# Side-chain swaps in a minibinder against a DUF1493 family protein

The starting design was a helical minibinder of 92 residues, set mainly by its second and fourth helices against a DUF1493 family protein from Marixanthomonas spongiae. All structures and outcomes here were computed, and none was confirmed by experiment.

Target sequence: MNMKRDTIFKKIRELIIRERWEYDFVIKESTSLQDDLKIYGDDATDFLTKFCEEFNCKPKDFKFDDYFAPEPSWTDLFRKKKKYKSFTVLDLIKAAEKGTLT

Starting design: MKFLLELKEEVIKASPREEHFYLKVLGALIRQLSREYAQKGEKEKIEELLKLSEKIYKELLEHFGNSPEIHYIFGQVFEFLGKMLIEAEKNN

In silico complex, binder last:
Amino acid sequence: MNMKRDTIFKKIRELIIRERWEYDFVIKESTSLQDDLKIYGDDATDFLTKFCEEFNCKPKDFKFDDYFAPEPSWTDLFRKKKKYKSFTVLDLIKAAEKGTLT
Amino acid sequence: MKFLLELKEEVIKASPREEHFYLKVLGALIRQLSREYAQKGEKEKIEELLKLSEKIYKELLEHFGNSPEIHYIFGQVFEFLGKMLIEAEKNN
Repeated sequence: MNMKRDTIFKKIRELIIRERWEYDFVIKESTSLQDDLKIYGDDATDFLTKFCEEFNCKPKDFKFDDYFAPEPSWTDLFRKKKKYKSFTVLDLIKAAEKGTLT
Repeated sequence: MKFLLELKEEVIKASPREEHFYLKVLGALIRQLSREYAQKGEKEKIEELLKLSEKIYKELLEHFGNSPEIHYIFGQVFEFLGKMLIEAEKNN
């Protein structure tokens, strides 16, 4: 389905709220999945799977570990935090427009 | 499970920036323990874990109030515990 960007953005916001919860801030294109929405680890895997299904989008060499921390464990409380690349709602919009997640 | 109660206290003590991280660790640990019990067919231990998880859930809501974040994490926990009870029955 070829959708306009505003429709894609609306549908992505609806997906986020449906899979997560209604956040107390406005979800913008610049909103970060990990830092703002706390989507990482297993939650990021699950969310991106549902995103790709809903938007008929296929992963293509997606460097997941560059963007998302792994699911935390007890021992991670003692480890130094790693920096991750930002993955935003705009990146989701672009993936939906292309039909591929890169 | 004394360790889960200690981790619950860490969620309560955590700064607002760290609360989600500790909450995720707590949820992940409960799920991991239930998986280990299920693989061994230890259904009674999963039932005990469920009761403890319900207690922790209520205590966190009492402390933080109605939190969609806590509902989300514990929704995942309770769904997974249900699956692990079924799996434990197959391995018993």

On binder helix 2, H20, F21, K24 and V25 lay against target loops, Y22 met target L77, and K24 and R31 paired with acidic target residues. On binder helix 4, P68, E69, Y72 and Q76 faced target R20, W21 and D43, while F3 on helix 1 touched target W74. Each swap was made in the working design, the best one found up to that point.

## K to A at position 24

Compared with the working design, the binder carrying K to A at position 24 showed a large loss of predicted affinity. The lysine had formed salt bridges with target D43 and E71 while resting against Y40 and P72. Alanine has neither the charge nor the reach, and no reliable complex was predicted.

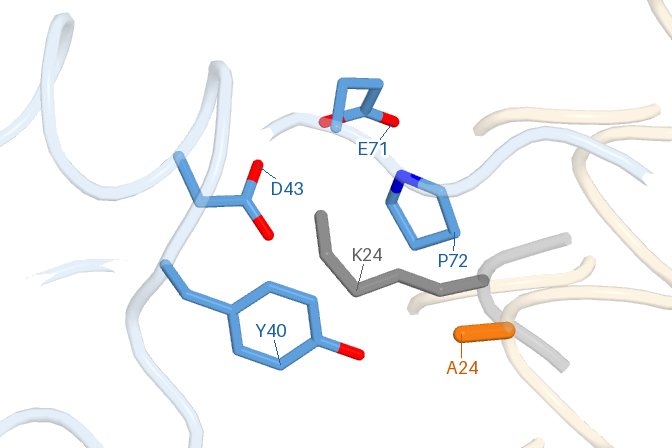
K to A at position 24, with the old side chain gray, the new one orange, and target Y40, D43, E71 and P72 blue. These views use one predicted model apiece and draw its polar contacts as dashes; the text counts only contacts that most of the models share.

## A to P at position 28

With A to P at position 28, computed affinity declined steeply. The alanine had only grazed target E71 and P72, yet the variant could not be placed with confidence. Proline lacks a backbone amide hydrogen and may have distorted binder helix 2.

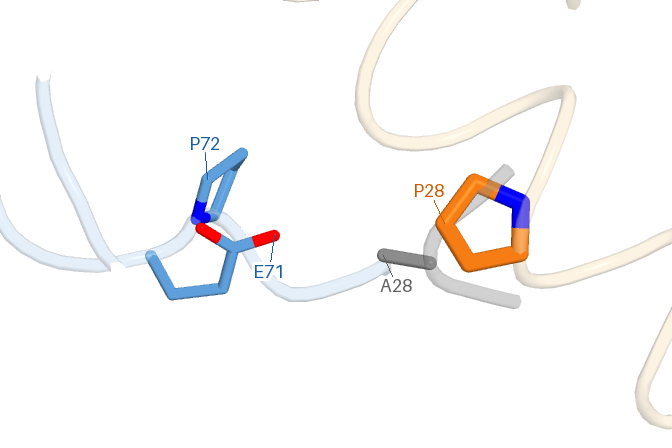
A to P at position 28, with target E71 and P72.

## K to R at position 24

Under K to R at position 24, the modelled interface became weaker. Arginine kept the salt bridges to target D43 and E71, stayed against Y40 and hydrogen-bonded to its backbone, but lost P72 as the binder shifted. Charge alone was apparently insufficient, and the broader guanidinium group may have fitted less well.

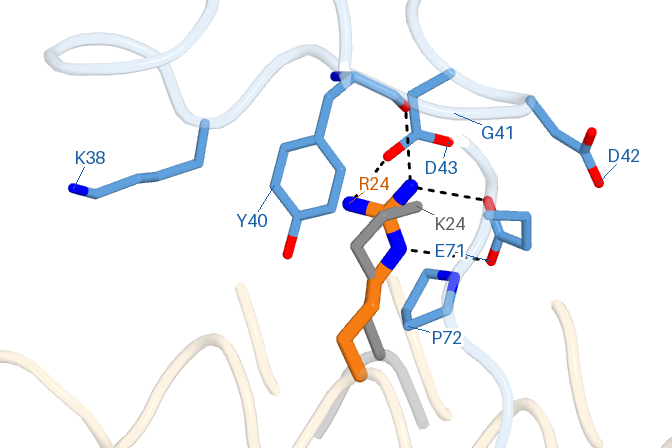
K to R at position 24, among target residues including Y40, D43, E71 and P72.

## K to I at position 24

K to I at position 24 severely impaired predicted binding. No dependable pose emerged, probably because short, branched isoleucine could not replace the lysine's pairing with target D43 and E71.

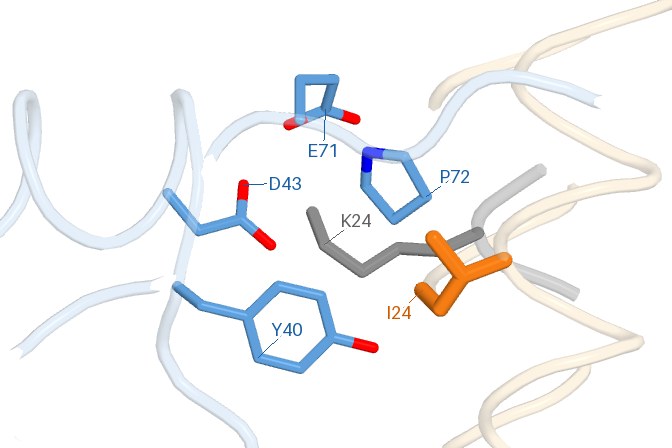
K to I at position 24, with target Y40, D43, E71 and P72.

## P to D at position 68

P to D at position 68 produced essentially unaltered binding in the prediction. Proline had leaned on target W21, whereas aspartate made no lasting contact, suggesting that the proline contact contributed little. The swap was not kept.

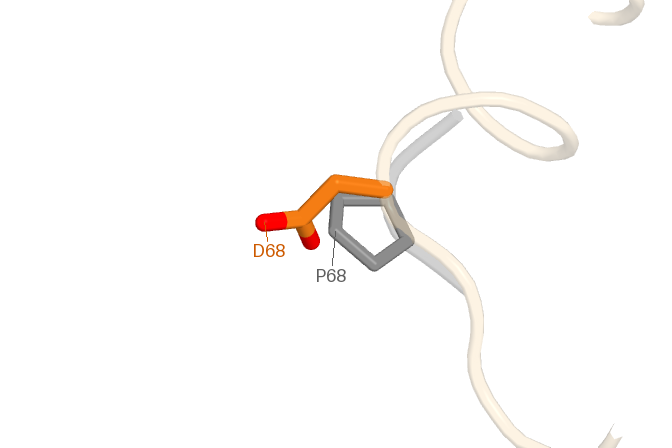
P to D at position 68, with the old binder laid onto the new pose and no target residue near enough to draw.

## Y to K at position 22

Y to K at position 22 seemed to hurt predicted binding. The tyrosine ring had covered target L77, and with lysine the binder's placement became uncertain. A charged side chain was presumably a poor partner for that leucine.

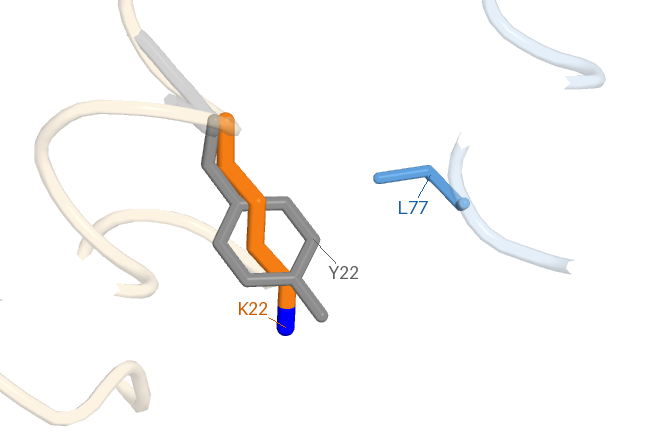
Y to K at position 22, overlaid on the earlier pose beside target L77.

## A to F at position 28

Relative to the working design, the binder with A to F at position 28 lost much of its predicted affinity. No convincing complex formed. Alanine had sat just within reach of target E71 and P72, probably leaving too little room for a ring.

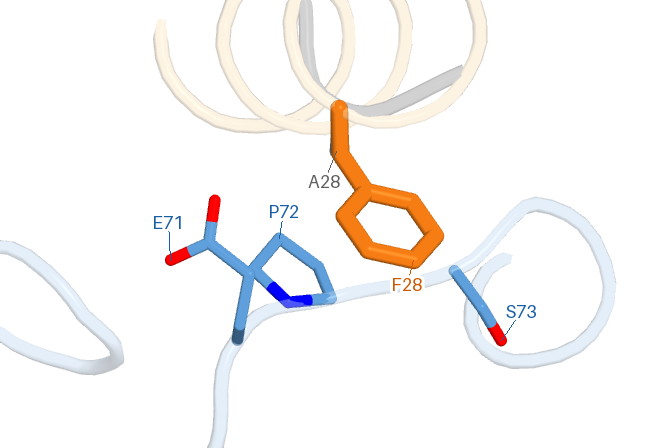
A to F at position 28, overlaid on the earlier pose with target E71, P72 and S73.

## V to M at position 25

In silico, affinity fell sharply with V to M at position 25. Valine had nestled against target P72, while the methionine design had no trustworthy pose. Both residues are hydrophobic, so the site appeared to need valine's compact shape.

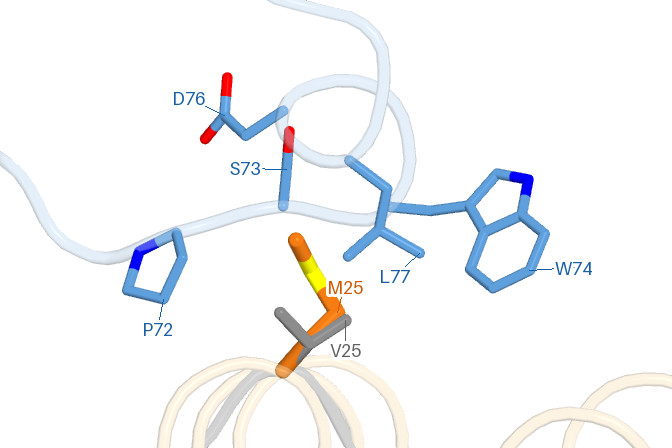
V to M at position 25, overlaid on the earlier pose with target P72, S73, W74, D76 and L77.

## K to Y at position 24

With K to Y at position 24, the predicted interface became far weaker, and its geometry was left unresolved. Tyrosine could in principle lie against target Y40 or P72, but it adds bulk and offers no positive charge to D43 and E71.

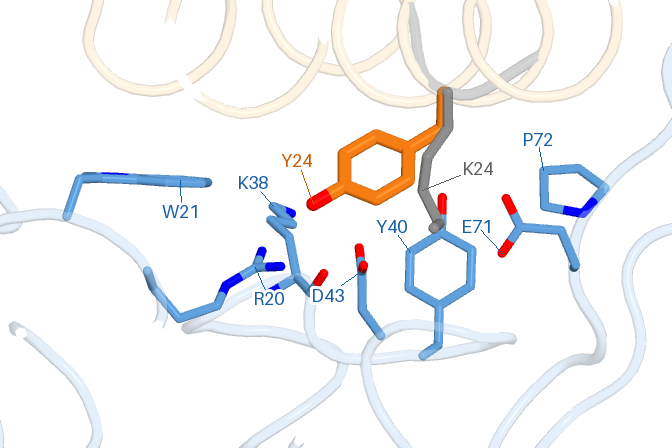
K to Y at position 24, overlaid on the earlier pose among target residues including Y40, D43, E71 and P72.

## K to L at position 24

K to L at position 24 greatly impaired modelled binding. The binder again lacked a reliable placement. Leucine resembles the hydrocarbon stem of lysine, so the result pointed to the missing salt bridges with target D43 and E71.

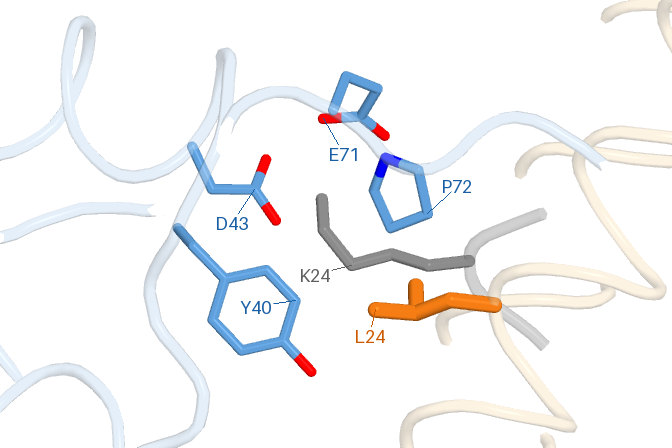
K to L at position 24, with target Y40, D43, E71 and P72.

## A to Y at position 28

A to Y at position 28 produced much weaker predicted binding. As with phenylalanine, alanine's light contact with target E71 and P72 gave way to an uncertain pose, consistent with crowding that a hydroxyl group could not relieve.

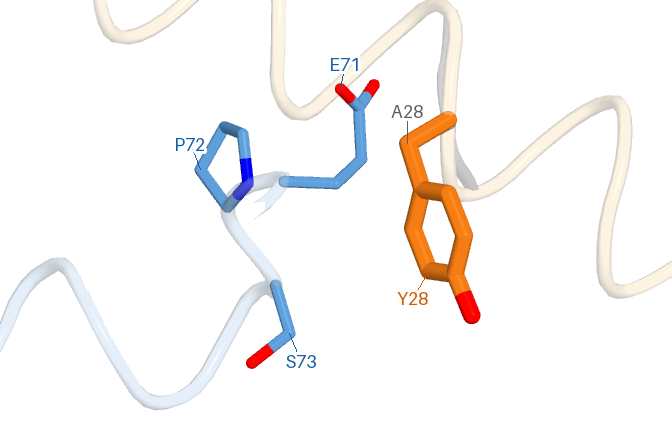
A to Y at position 28, overlaid on the earlier pose with target E71, P72 and S73.

## Q to K at position 76

Q to K at position 76 seemed to help predicted binding. Glutamine, on binder helix 4, had hydrogen-bonded to target D43. Lysine formed salt bridges with target D43 and D46 as the pose shifted, its charge probably suiting these aspartates a helical turn apart. This became the working design.

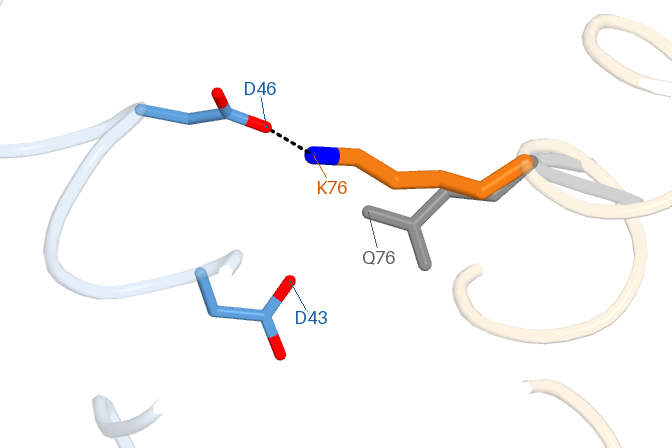
Q to K at position 76, with target D43 and D46.

## F to L at position 21

Against the new working design, the binder carrying F to L at position 21 gained predicted affinity. Leucine touched target P72 and L77, as phenylalanine had in that design. Nearby, binder H20 gained a hydrogen bond to target Y40, binder K24 gained one to that residue's backbone, and binder V25 met target S73. The smaller side chain may have let helix 2 settle closer, and the swap was carried forward.

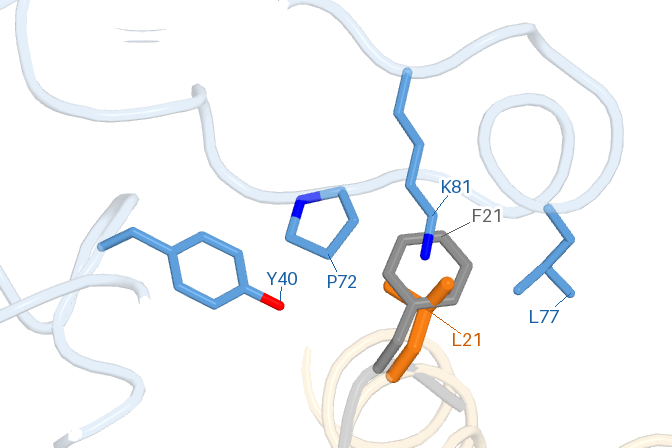
F to L at position 21, with target Y40, P72, L77 and K81.

## L to M at position 7

With L to M at position 7, computed affinity was on par with the working design. Both side chains reached from binder helix 1 to target W74, which seemed to accept either hydrophobic partner. Leucine was retained.

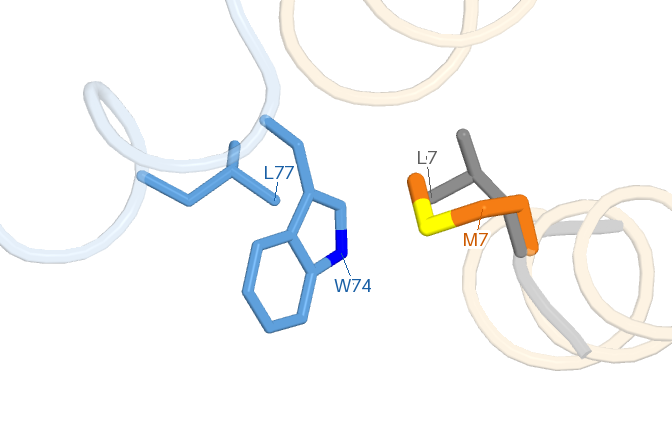
L to M at position 7, with target W74 and L77.

## V to I at position 77

Under V to I at position 77, the modelled interface became much weaker. Neither residue touched the target consistently, yet binder H20 and K24 lost their hydrogen bonds to target Y40, and binder V25 parted from target L77. The added carbon may have disturbed the binder's own helix packing, although direct contacts did not explain the loss.

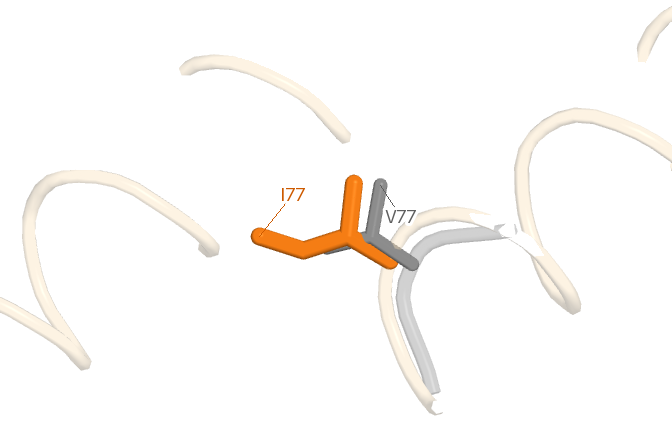
V to I at binder position 77, with no target residue near enough to draw.

## H to M at position 20

H to M at position 20 impaired predicted binding. Histidine had lain against target K38 and Y40 and hydrogen-bonded to the latter. Methionine kept only the contact with target K38, suggesting that the polar ring was what engaged the tyrosine.

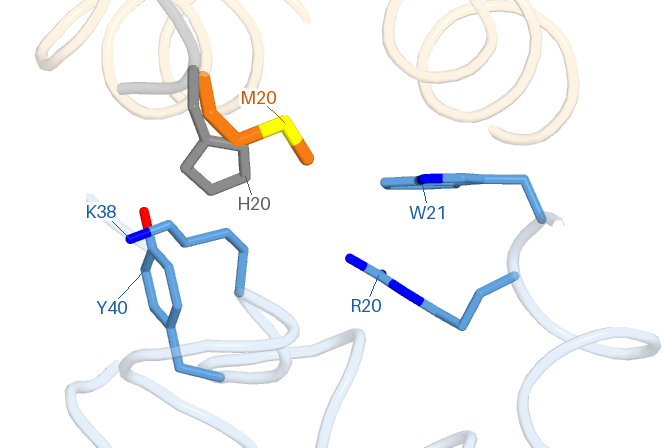
H to M at position 20, with target R20, W21, K38 and Y40.

## Y to R at position 72

Y to R at position 72 produced far weaker computed binding. Tyrosine had fitted against target R20, W21 and D43, hydrogen-bonding to R20 and D43. Arginine still touched target R20 and W21, formed a salt bridge with D43 and hydrogen-bonded to the E19 backbone, but brought its positive charge close to R20.

Elsewhere, binder K76 regained a salt bridge to target D43 that had lapsed in the working design, while binder K24 lost its hydrogen bond to target Y40 and binder A28 left target E71. Repulsion and these losses probably outweighed the new bonds.

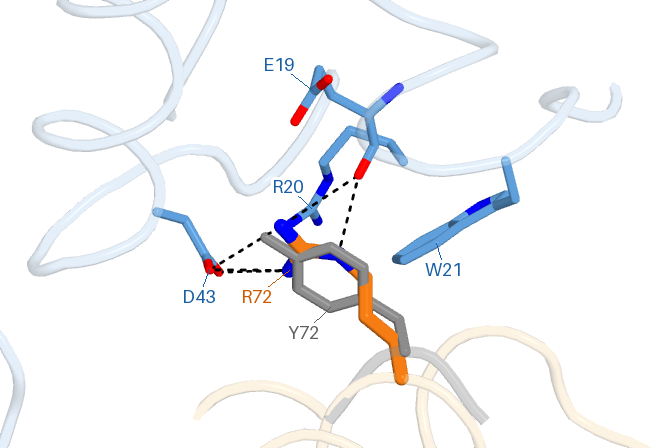
Y to R at position 72, with target E19, R20, W21 and D43.

## K to N at position 76

K to N at position 76 seemed to hurt modelled binding. Lysine had paired with target D46, whereas asparagine only brushed target D43. Like the earlier glutamine, it is neutral and shorter than lysine, which likely made it a poorer partner for these acids.

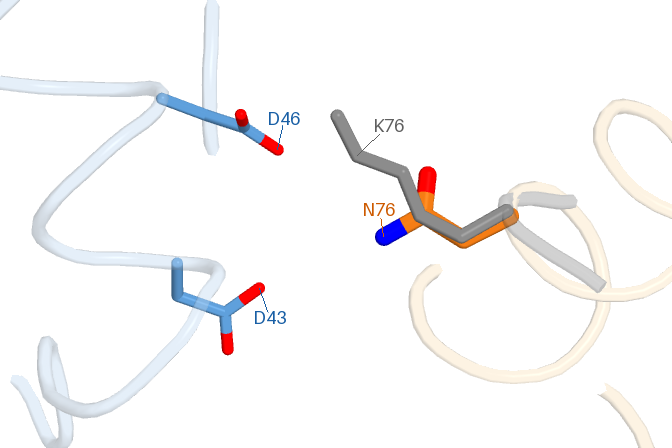
K to N at position 76, with target D43 and D46.

## The design with Q to K at position 76 and F to L at position 21

The best design carried Q to K at position 76 and F to L at position 21. It was predicted to bind far better than the start, with a confidently modelled interface.

Final design: MKFLLELKEEVIKASPREEHLYLKVLGALIRQLSREYAQKGEKEKIEELLKLSEKIYKELLEHFGNSPEIHYIFGKVFEFLGKMLIEAEKNN

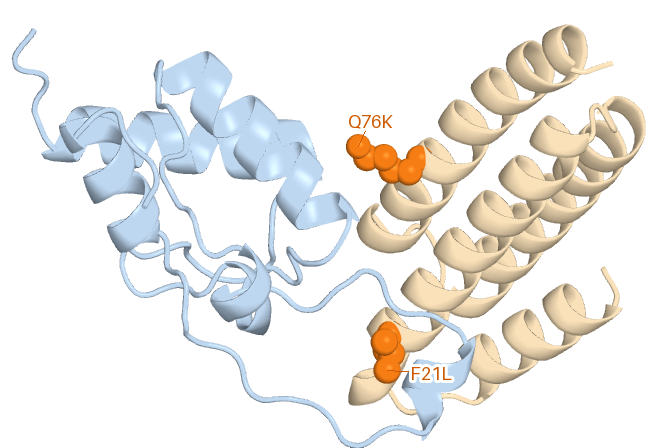
The whole final complex, with the target pale blue, the binder pale orange, and the swapped side chains L21 and K76 as orange spheres.

The predictions favored positive binder residues facing the target's acids: K24 at target D43 and E71, and K76 at target D46. Even arginine fell short of lysine at position 24. Binder R31 paired with target D42 and E71, though it was never varied. Polar rings were favored at binder H20, against target Y40, and at binder Y72, against target R20, W21 and D43.

Along the target's stretch from E71 to L77, the predictions favored a close, largely nonpolar fit, with leucine at binder position 21, tyrosine at 22, valine at 25 and alanine at 28. Binder positions 7 and 68 tolerated the swaps tried. The changes predicted to be worth avoiding were loss of charge at binder position 24 or 76, positive charge at 22 or 72, proline at 28, and added bulk at 25, 28 or even 77, which lay outside the direct interface.